A tryptophan on a helix is the most distinctive residue of this site on pyruvate-formate lyase-activating enzyme from Actinomycetota. An arginine lies nearby, and the surrounding loops contribute a methionine, several other nonpolar side chains and an aspartate.

Target sequence: MTPTTTLAARVAAWQPVSMLDWPGRVAATAFISGCPFRCAYCHNPDLIAARPHGEEADALIEHLVSRRGWIDGVVITGGEPTSDPELVPLLETLNDIGIPVKLDTNGSRPETLARVLENGLVQMVALDVKTVPERYDALTGWPGSARAVDESIQVVLDSGVDHEFRTTAWPGALTVDDFPRIARRLERGRRYVIQQFRPEQTLRPEAADVLPFSPDTLRSIAALCNEHIPTVVRGAA

Starting design, a 69-residue minibinder: MARYVYLDEHGLAIRIAPLDEPQSEEDQEEALELLDGLTAEELREVKREALRYAAEYPDQLVSVGPRRR

Predicted complex (target, then binder):
């Protein structure tokens, strides 16, 4: 049953088809505006400010319904989807039309994440774990973010949902030794993804000047992390 | 940037848009037209190839933001 009301979720933009944002599926990807974090390496700085976006959420639903013959899912990402008070209504609509959901989140709202998972509203979660606890609040610019993300890690681990944890390997916030420390916190999890930092667009221009870890360094880091949780590197040559 | 799998006149092709190249509306429309026209068997083949690609080339998987232009 399709909804009869206009969705208020802050869908800023969406891509009609992706085969890589949810591997094994042909999915659309939707970007929610609004994020409490101010990470220097943020690739989506235009998504930080929460704004209404007219009919984009409705257009996304129309796309998904009209192409249900081949669409296998939708990835909800962006700034931070849990920062949108209309996230749950959007997820409920997606479930009512039978579209599986992957939620990308920075973990800043563990209470919202718990509600989403307890109600079975998503089929997969990708949770960002950006750095070690002592550097978290400075990286995000948001006091208490280390504690919020720690709670979100536990919410995901306790839920039984399919998931992955992701760290963007930005050397401005991480040393080689930090990754095994992160991996130990995640040891009950299914997968850890170390994602190469790509310097093309960042919230702070100087973050793009930081020389990325070499692919060989990232692979060595992944080997250390594999002692605690299955770990892969993405986005490195 | 969106990444697409295309079926061209010679077979299946995978196009991955680099972050420094804009993804045009024409490219998106072409991908939709291809996918809309597939039989169920062709669609299963495309999905199998996309899964194989992701498993064999994980270093080509990137997180992307919304359309860059």
């Amino acid at each position: 049953m399709t909804p009869t009301t206009t969705l208020a979720a802050r869908v800023a933009a969406w891509q009609p088809v992706s085969m890589l944002d949810w591997p094994g599926r042909v999915a659309a990807t939707a970007f929610i505006s609004g994020c409490p974090f101010r990470c220097a390496y943020c690739h989506n700085p235009d998504l930080i400010a929460a704004r209404p976006h007219g009919e984009e959420a409705d257009a996304l639903i129309e796309h998904l319904v009209s192409r249900r013959g081949w669409i296998d899912g939708v990835v909800i990402t962006g700034g931070e989807p849990t920062s949108d008070p209309e996230l749950v209504p959007l997820l409920e609509t997606l479930n009512d039309i039978g579209i599986p959901v992957k939620l990308d989140t920075n973990g800043s709202r563990p209470e919202t994440l718990a509600r989403v998972l307890e109600n079975g509203l998503v089929q997969m979660v990708a949770l960002d774990v950006k750095t070690v606890p002592e550097r978290y609040d400075a990286l995000t610019g948001w006091p208490g973010s280390a504690r919020a993300v720690d709670e979100s890690i536990q919410v995901v681990l306790d839920s039984g949902v399919d998931h992955e944890f992701r760290t963007t390997a930005w050397p401005g916030a991480l040393t080689v030794d930090d990754f095994p420390r992160i991996a130990r916190r995640l040891e009950r999890g299914r997968r850890y993804v170390i994602q190469q930092f790509r310097p093309e667009q960042t919230l702070r221009p100087e973050a793009a000047d930081v020389l990325p870890f070499s692919p060989d360094t990232l692979r060595s880091i992944a080997a250390l992390c594999n002692e605690h949780i299955p770990t892969v590197v993405r986005g490195a040559a | 940037m969106a990444r697409y799998v295309y079926l061209d006149e010679h077979g299946l092709a995978i196009r991955i848009a680099p972050l420094d190249e804009p993804q045009s509306e024409e490219d998106q429309e072409e991908a939709l037209e291809l996918l809309d026209g597939l039989t169920a068997e062709e669609l299963r083949e495309v999905k199998r190839e996309a899964l194989r690609y992701a498993a064999e080339y994980p270093d080509q998987l990137v997180s992307v933001g919304p359309r860059r232009r």

All structures here, and all gains or losses in binding, are computed rather than measured. Each trial mutates the parent, the best design so far, and is compared with it.

## Trial 1: Positions 43 and 65

The L43->F/G65->P variant looks, in prediction, like a worse binder than the parent. In the parent, L43 on the binder's second helix rests against target W70, while G65 in its third strand grazes target F31 and N44. The variant cannot be placed on the target with confidence, so its contacts are unknown. Phenylalanine may fit poorly beside the tryptophan, and proline, which lacks a backbone amide hydrogen, may disturb the strand. Neither mutation is kept.

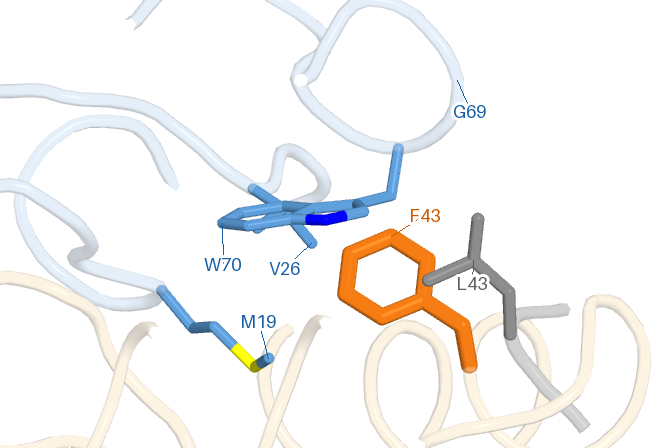
Binder L43->F is laid onto the parent's pose near target M19, V26, G69 and W70, with the old side chain gray, the new one orange and target residues blue. The close-ups each come from a single predicted structure, whose polar contacts are dashed; the text counts only contacts that most of the models share.

## Trial 2: Positions 36 and 54

With D36->A/A54->G, the binder is predicted to bind the target less readily. Binder D36, on the first helix, lies against target R67, forms a salt bridge with it and hydrogen-bonds to target W70. Binder A54 only brushes target P23. No reliable pose emerges for the variant. Alanine cannot supply either polar interaction, and glycine tends to loosen a helix, so either mutation could be responsible. The parent stays.

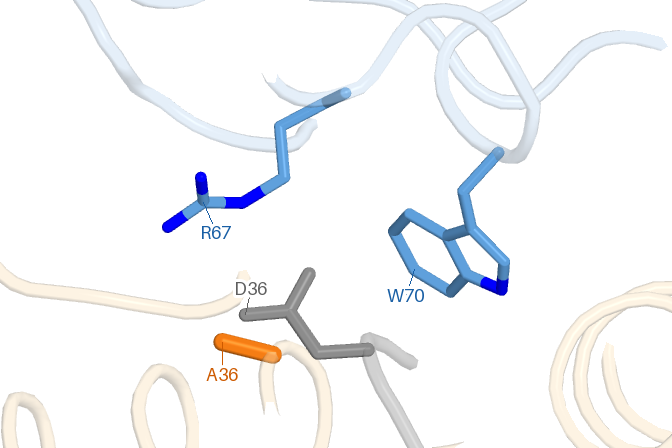
Binder D36->A is shown with target R67 and W70.

## Trial 3: Position 36

Following D36->H, the binder is expected to bind more weakly, and the mutation is dropped. The variant's placement is again uncertain, but this time the loss belongs to one position. Histidine can form hydrogen bonds, yet it lacks the negative charge that aspartate offers target R67, which suggests that the salt bridge matters.

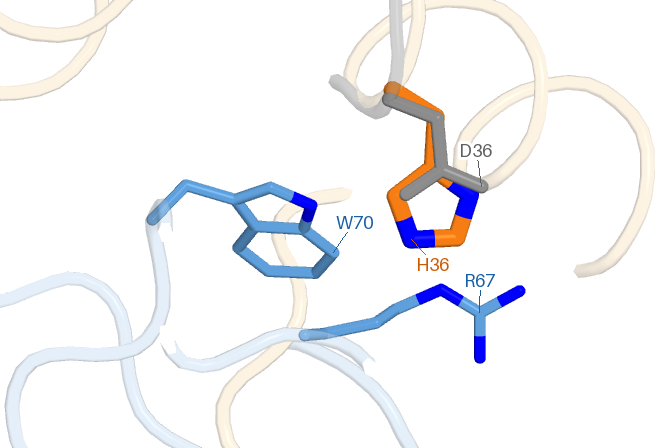
Binder D36->H is laid onto the parent's pose beside target R67 and W70.

## Trial 4: Positions 36, 47 and 51

For the binder carrying D36->M/K47->H/L51->F, the modelled association is disfavored relative to the parent. The mutations remove the charges that pair binder D36 with target R67 and binder K47 with target D72. They also alter the packing side chains: K47 lies against target V26, and binder L51 against target G24. Lost charge complementarity is a plausible cause, though there is no dependable pose to confirm it. The parent is retained.

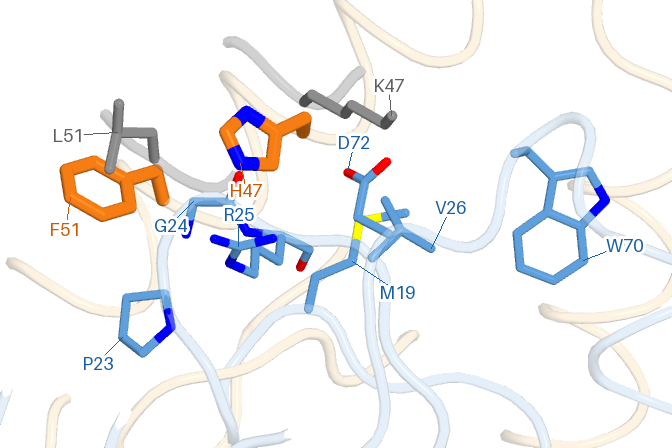
Binder K47->H and L51->F are laid onto the parent's pose among target M19, P23, G24, R25, V26, W70 and D72.

## Trial 5: Position 67

With R67->Y in the binder, predicted binding is essentially unaffected. The original arginine, in the binder's tail, only skims target Q15. The tyrosine lies against target A13, F31, D46 and L47, with a backbone hydrogen bond to N44 and a hydrogen bond to R51. Binder S63 also reaches target R166, while binder P66 leaves target F31 and L47. The gains and losses may cancel, and a busier interface need not be a better one. The mutation is not adopted.

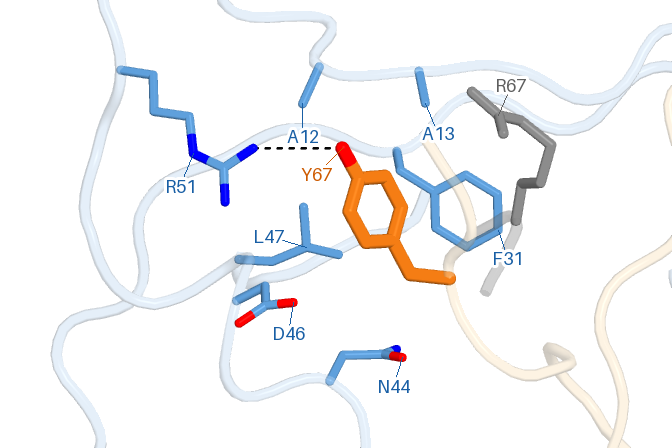
Binder R67->Y is shown with the parent laid onto the new pose, near target A12, A13, F31, N44, D46, L47 and R51.

## Trial 6: Positions 35 and 60

The L35->F/Q60->Y variant is predicted to bind more strongly and becomes the parent. Binder L35 touches target V17 and W70, whereas F35 keeps only W70. Binder Q60 has no lasting contact, and Y60 just reaches target L20.

The binder also shifts on the target. Its V46 and K47 now meet target W70, and K47 hydrogen-bonds to that residue's backbone. In exchange, binder L32 leaves W70, and binder D36 loses its hydrogen bond to W70 and its packing against target R67, though the salt bridge survives. Reorganization around the tryptophan may explain the gain, but neither mutation can be credited alone.

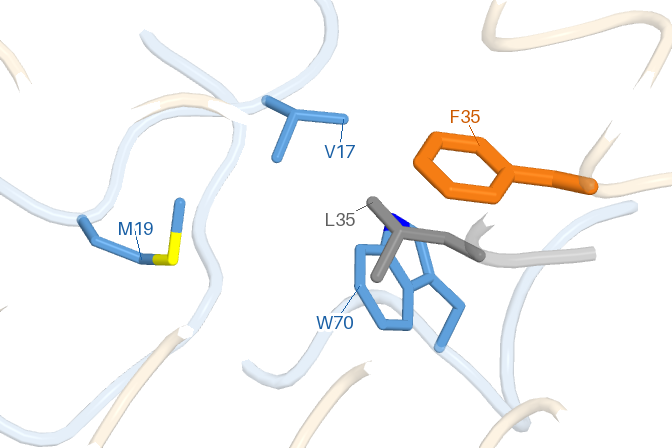
Binder L35->F is shown with target V17, M19 and W70.

## Trial 7: Positions 51, 61 and 64

The L51->M/L61->I/V64->E variant is modelled as a far worse binder than the parent. In the shifted pose, binder L51 nestles among target M19, G24, R25 and V26, binder L61 grazes target L20, and binder V64 sits against target W70. The variant has no trustworthy pose. Burying a glutamate against the tryptophan would carry a desolvation cost, making it a reasonable suspect, but the other mutations may contribute. All three are discarded.

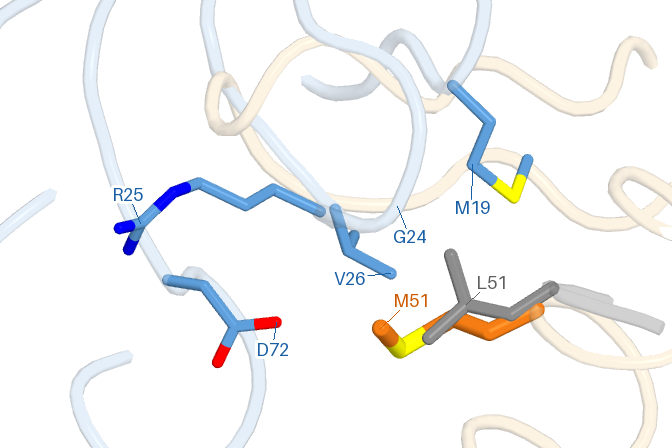
Binder L51->M is laid onto the parent's pose near target M19, G24, R25, V26 and D72.

## Trial 8: Position 62

With V62->I, the binder is expected to bind about as before. Valine and isoleucine at this third-strand position both make only glancing contact with target M19. Both are beta-branched and suit a strand, and the added carbon appears to find nothing useful. Valine stays.

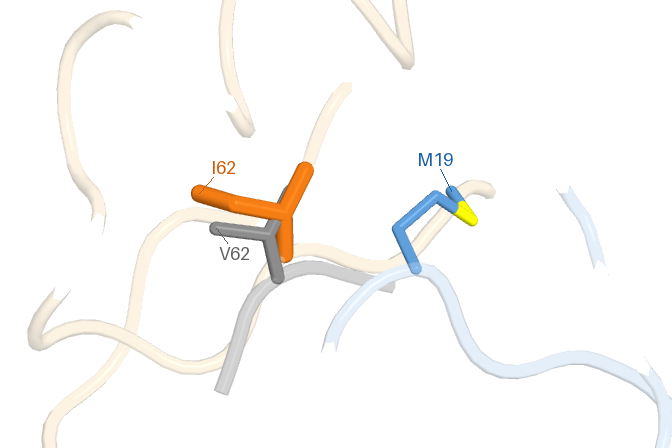
Binder V62->I is shown beside target M19.

## Trial 9: Position 43

Following L43->F, computed binding is weaker. Phenylalanine still lies against target W70, as leucine does, but binder L51, farther along the same helix, loses touch with target M19. The larger, more rigid side chain may keep its own contact at the expense of how the helix sits. The parent keeps leucine.

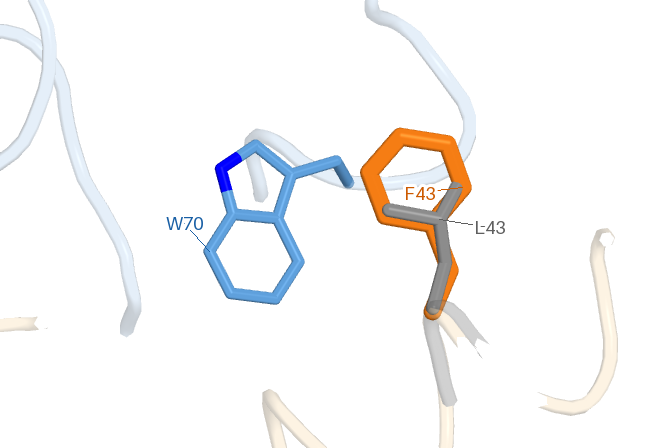
Binder L43->F is shown beside target W70.

## Trial 10: Position 61

For the binder carrying L61->H, the predicted association is favored over the parent, and the mutation is carried forward. Histidine, like leucine, merely brushes target L20, so the local contacts do not explain the gain. Elsewhere, binder L19 meets target L20, binder L32 gains a backbone hydrogen bond to target R67, and binder L43 reaches target G69. Binder D20 is also no longer close to the like charge of target E200. The benefit may therefore be indirect.

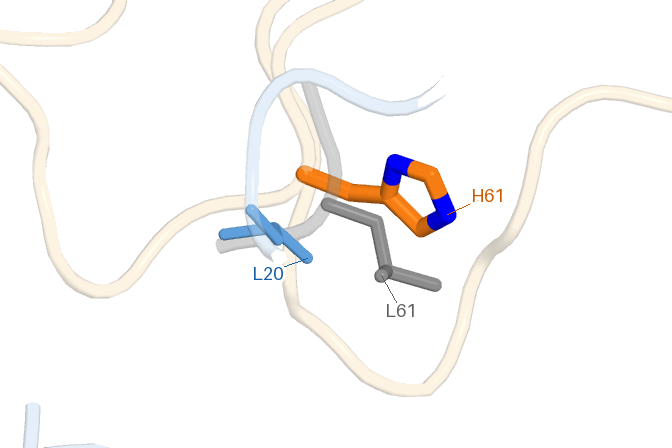
Binder L61->H is shown beside target L20.

## Trial 11: Position 32

With L32->F, modelled binding improves, giving a new parent. Leucine on the binder's first helix contacts target P16 and R67. Phenylalanine contacts target H63 and R67 and preserves the backbone hydrogen bond to R67. Aromatic rings pair well with the flat groups of histidine and arginine, which may be why this part of the target helix favors the larger residue.

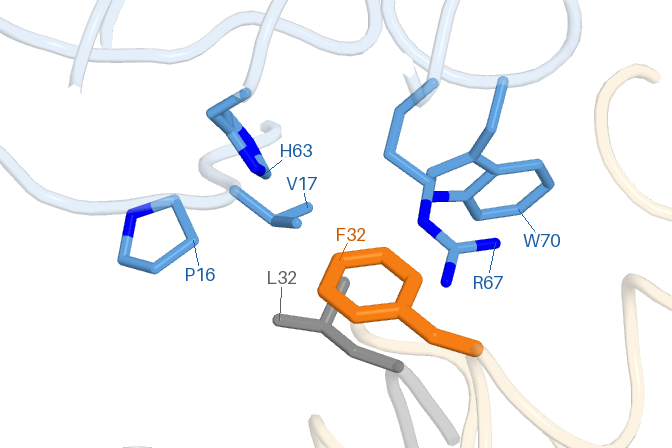
Binder L32->F is shown with target P16, V17, H63, R67 and W70.

## Trial 12: Positions 43, 47 and 60

The L43->Y/K47->N/Y60->R variant is predicted to bind much less strongly and is set aside. In the parent, binder L43 rests on target G69 and W70, and binder Y60 skims target L20. Binder K47 lies along target V26 and W70, hydrogen-bonds to the backbone of G69 and W70, and pairs with D72. The variant cannot be positioned reliably. Asparagine, short and neutral, is unlikely to replace that lysine, and tyrosine at 43 may share the difficulty of phenylalanine, but the effects are not separated.

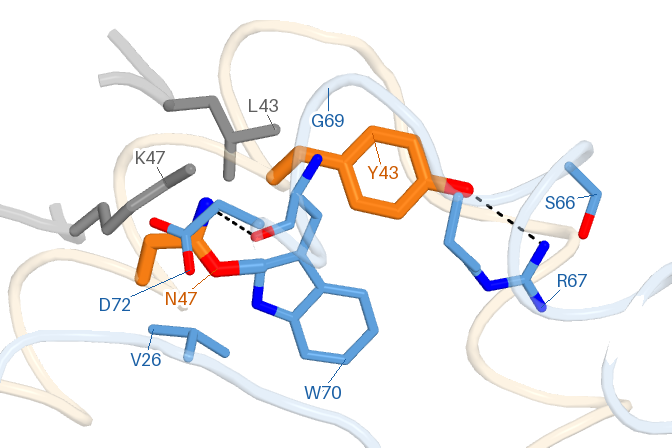
Binder K47->N and L43->Y are shown with target V26, S66, R67, G69, W70 and D72.

## Trial 13: Position 50

The A50->M variant looks, by computation, like a far worse binder than the parent. Binder A50 sits against target M19, and methionine reaches both M19 and W70. However, binder F32 loses its backbone hydrogen bond to target R67, and binder V64 loses target W70. The likely reading is that alanine already fills the available space, and a longer side chain displaces other contacts. Alanine stays.

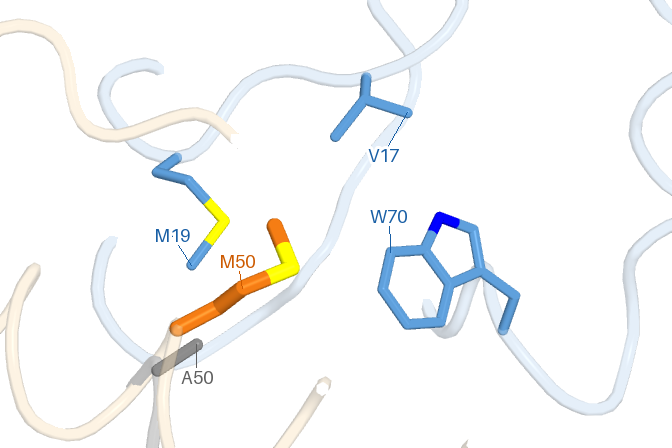
Binder A50->M is shown with target V17, M19 and W70.

## Trial 14: Position 67 again

With R67->Y on the current parent, the binder is predicted to bind much as before. Neither arginine nor tyrosine holds a persistent contact with the target, so the tail interactions seen in trial 5 do not recur. The parent is unchanged.

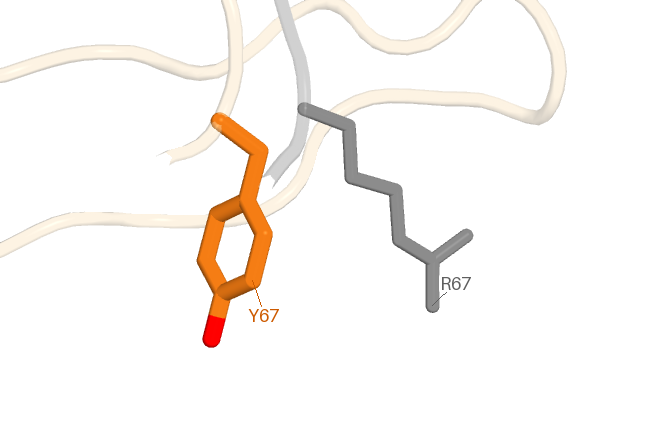
Binder R67->Y is shown with no target residue close enough to be drawn.

## Trial 15: Positions 36, 47 and 59

Following D36->E/K47->R/D59->E, the binder is expected to bind far more weakly. In the parent, binder D36 pairs with target R67, binder K47 makes its network around target W70 and D72, and binder D59 touches target G235 and A237 while hydrogen-bonding to the G235 backbone. In the variant the pose shifts, none of the replacements keeps a stable contact, and binder F32 loses its backbone hydrogen bond to target R67. Every charge is conserved, so side-chain length and shape apparently matter at one or more of these positions. The mutations are rejected.

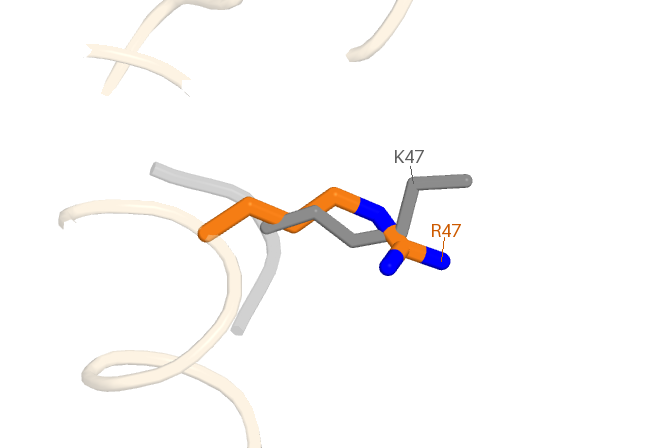
Binder K47->R is shown with the parent laid onto the new pose and no target residue near enough to be drawn.

## Trial 16: Positions 35, 49 and 67

For the binder carrying F35->L/E49->R/R67->Y, the computed association is favored over the parent, and all three mutations are kept. The restored L35 contacts target W70 just as phenylalanine does. Binder positions 49 and 67 have no lasting target contact before or after, and binder F32 loses its backbone hydrogen bond to target R67. These contacts do not account for the improvement, although they suggest that neither an aromatic residue at 35 nor that hydrogen bond is essential.

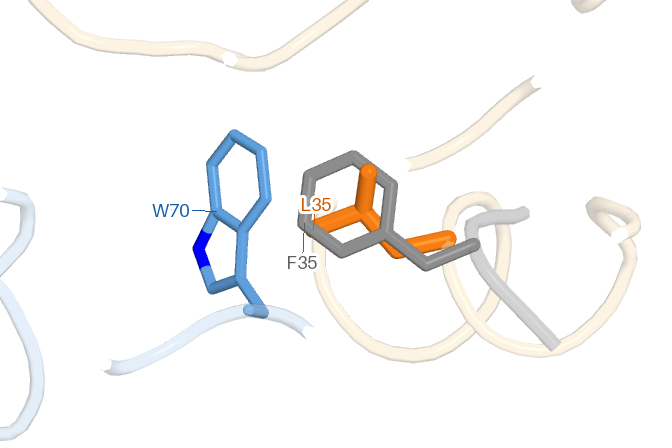
Binder F35->L is shown beside target W70.

## What the target favors

The best design overall comes from trial 16: MARYVYLDEHGLAIRIAPLDEPQSEEDQEEAFELLDGLTAEELREVKRRALRYAAEYPDYHVSVGPYRR

It differs from the start by L32->F/E49->R/Q60->Y/L61->H/R67->Y. It is predicted to bind far better than the starting design, and its interface is modelled with confidence.

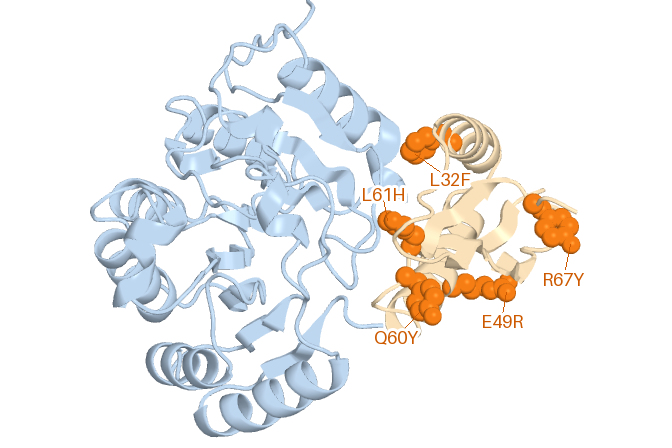
The whole final complex is shown with the target pale blue, the binder pale orange and the side chains that differ from the start as orange spheres.

The predictions favor a binder that surrounds target W70 with aliphatic side chains, here L35, L43, V46 and V64, and covers target M19 with A50, L51 and A54. An aromatic ring is favored at binder position 32, where the final phenylalanine meets target P16, V17, H63 and R67. Around this nonpolar center, the favored design pairs binder D36 with target R67, binder K47 with target D72 and the backbone of G69 and W70, and binder D59 with the backbone of target G235. Of these three polar positions, only 36 is tested alone.

The predictions argue against an aromatic residue at binder position 43 and the added bulk of methionine at 50, and, less certainly, against a charge at 64. They also disfavor removing the interface charges or replacing them together with longer side chains of the same sign. Binder positions 62 and 67 tolerate the mutations tried, while histidine is preferred to leucine at 61 despite its slight contact with the target.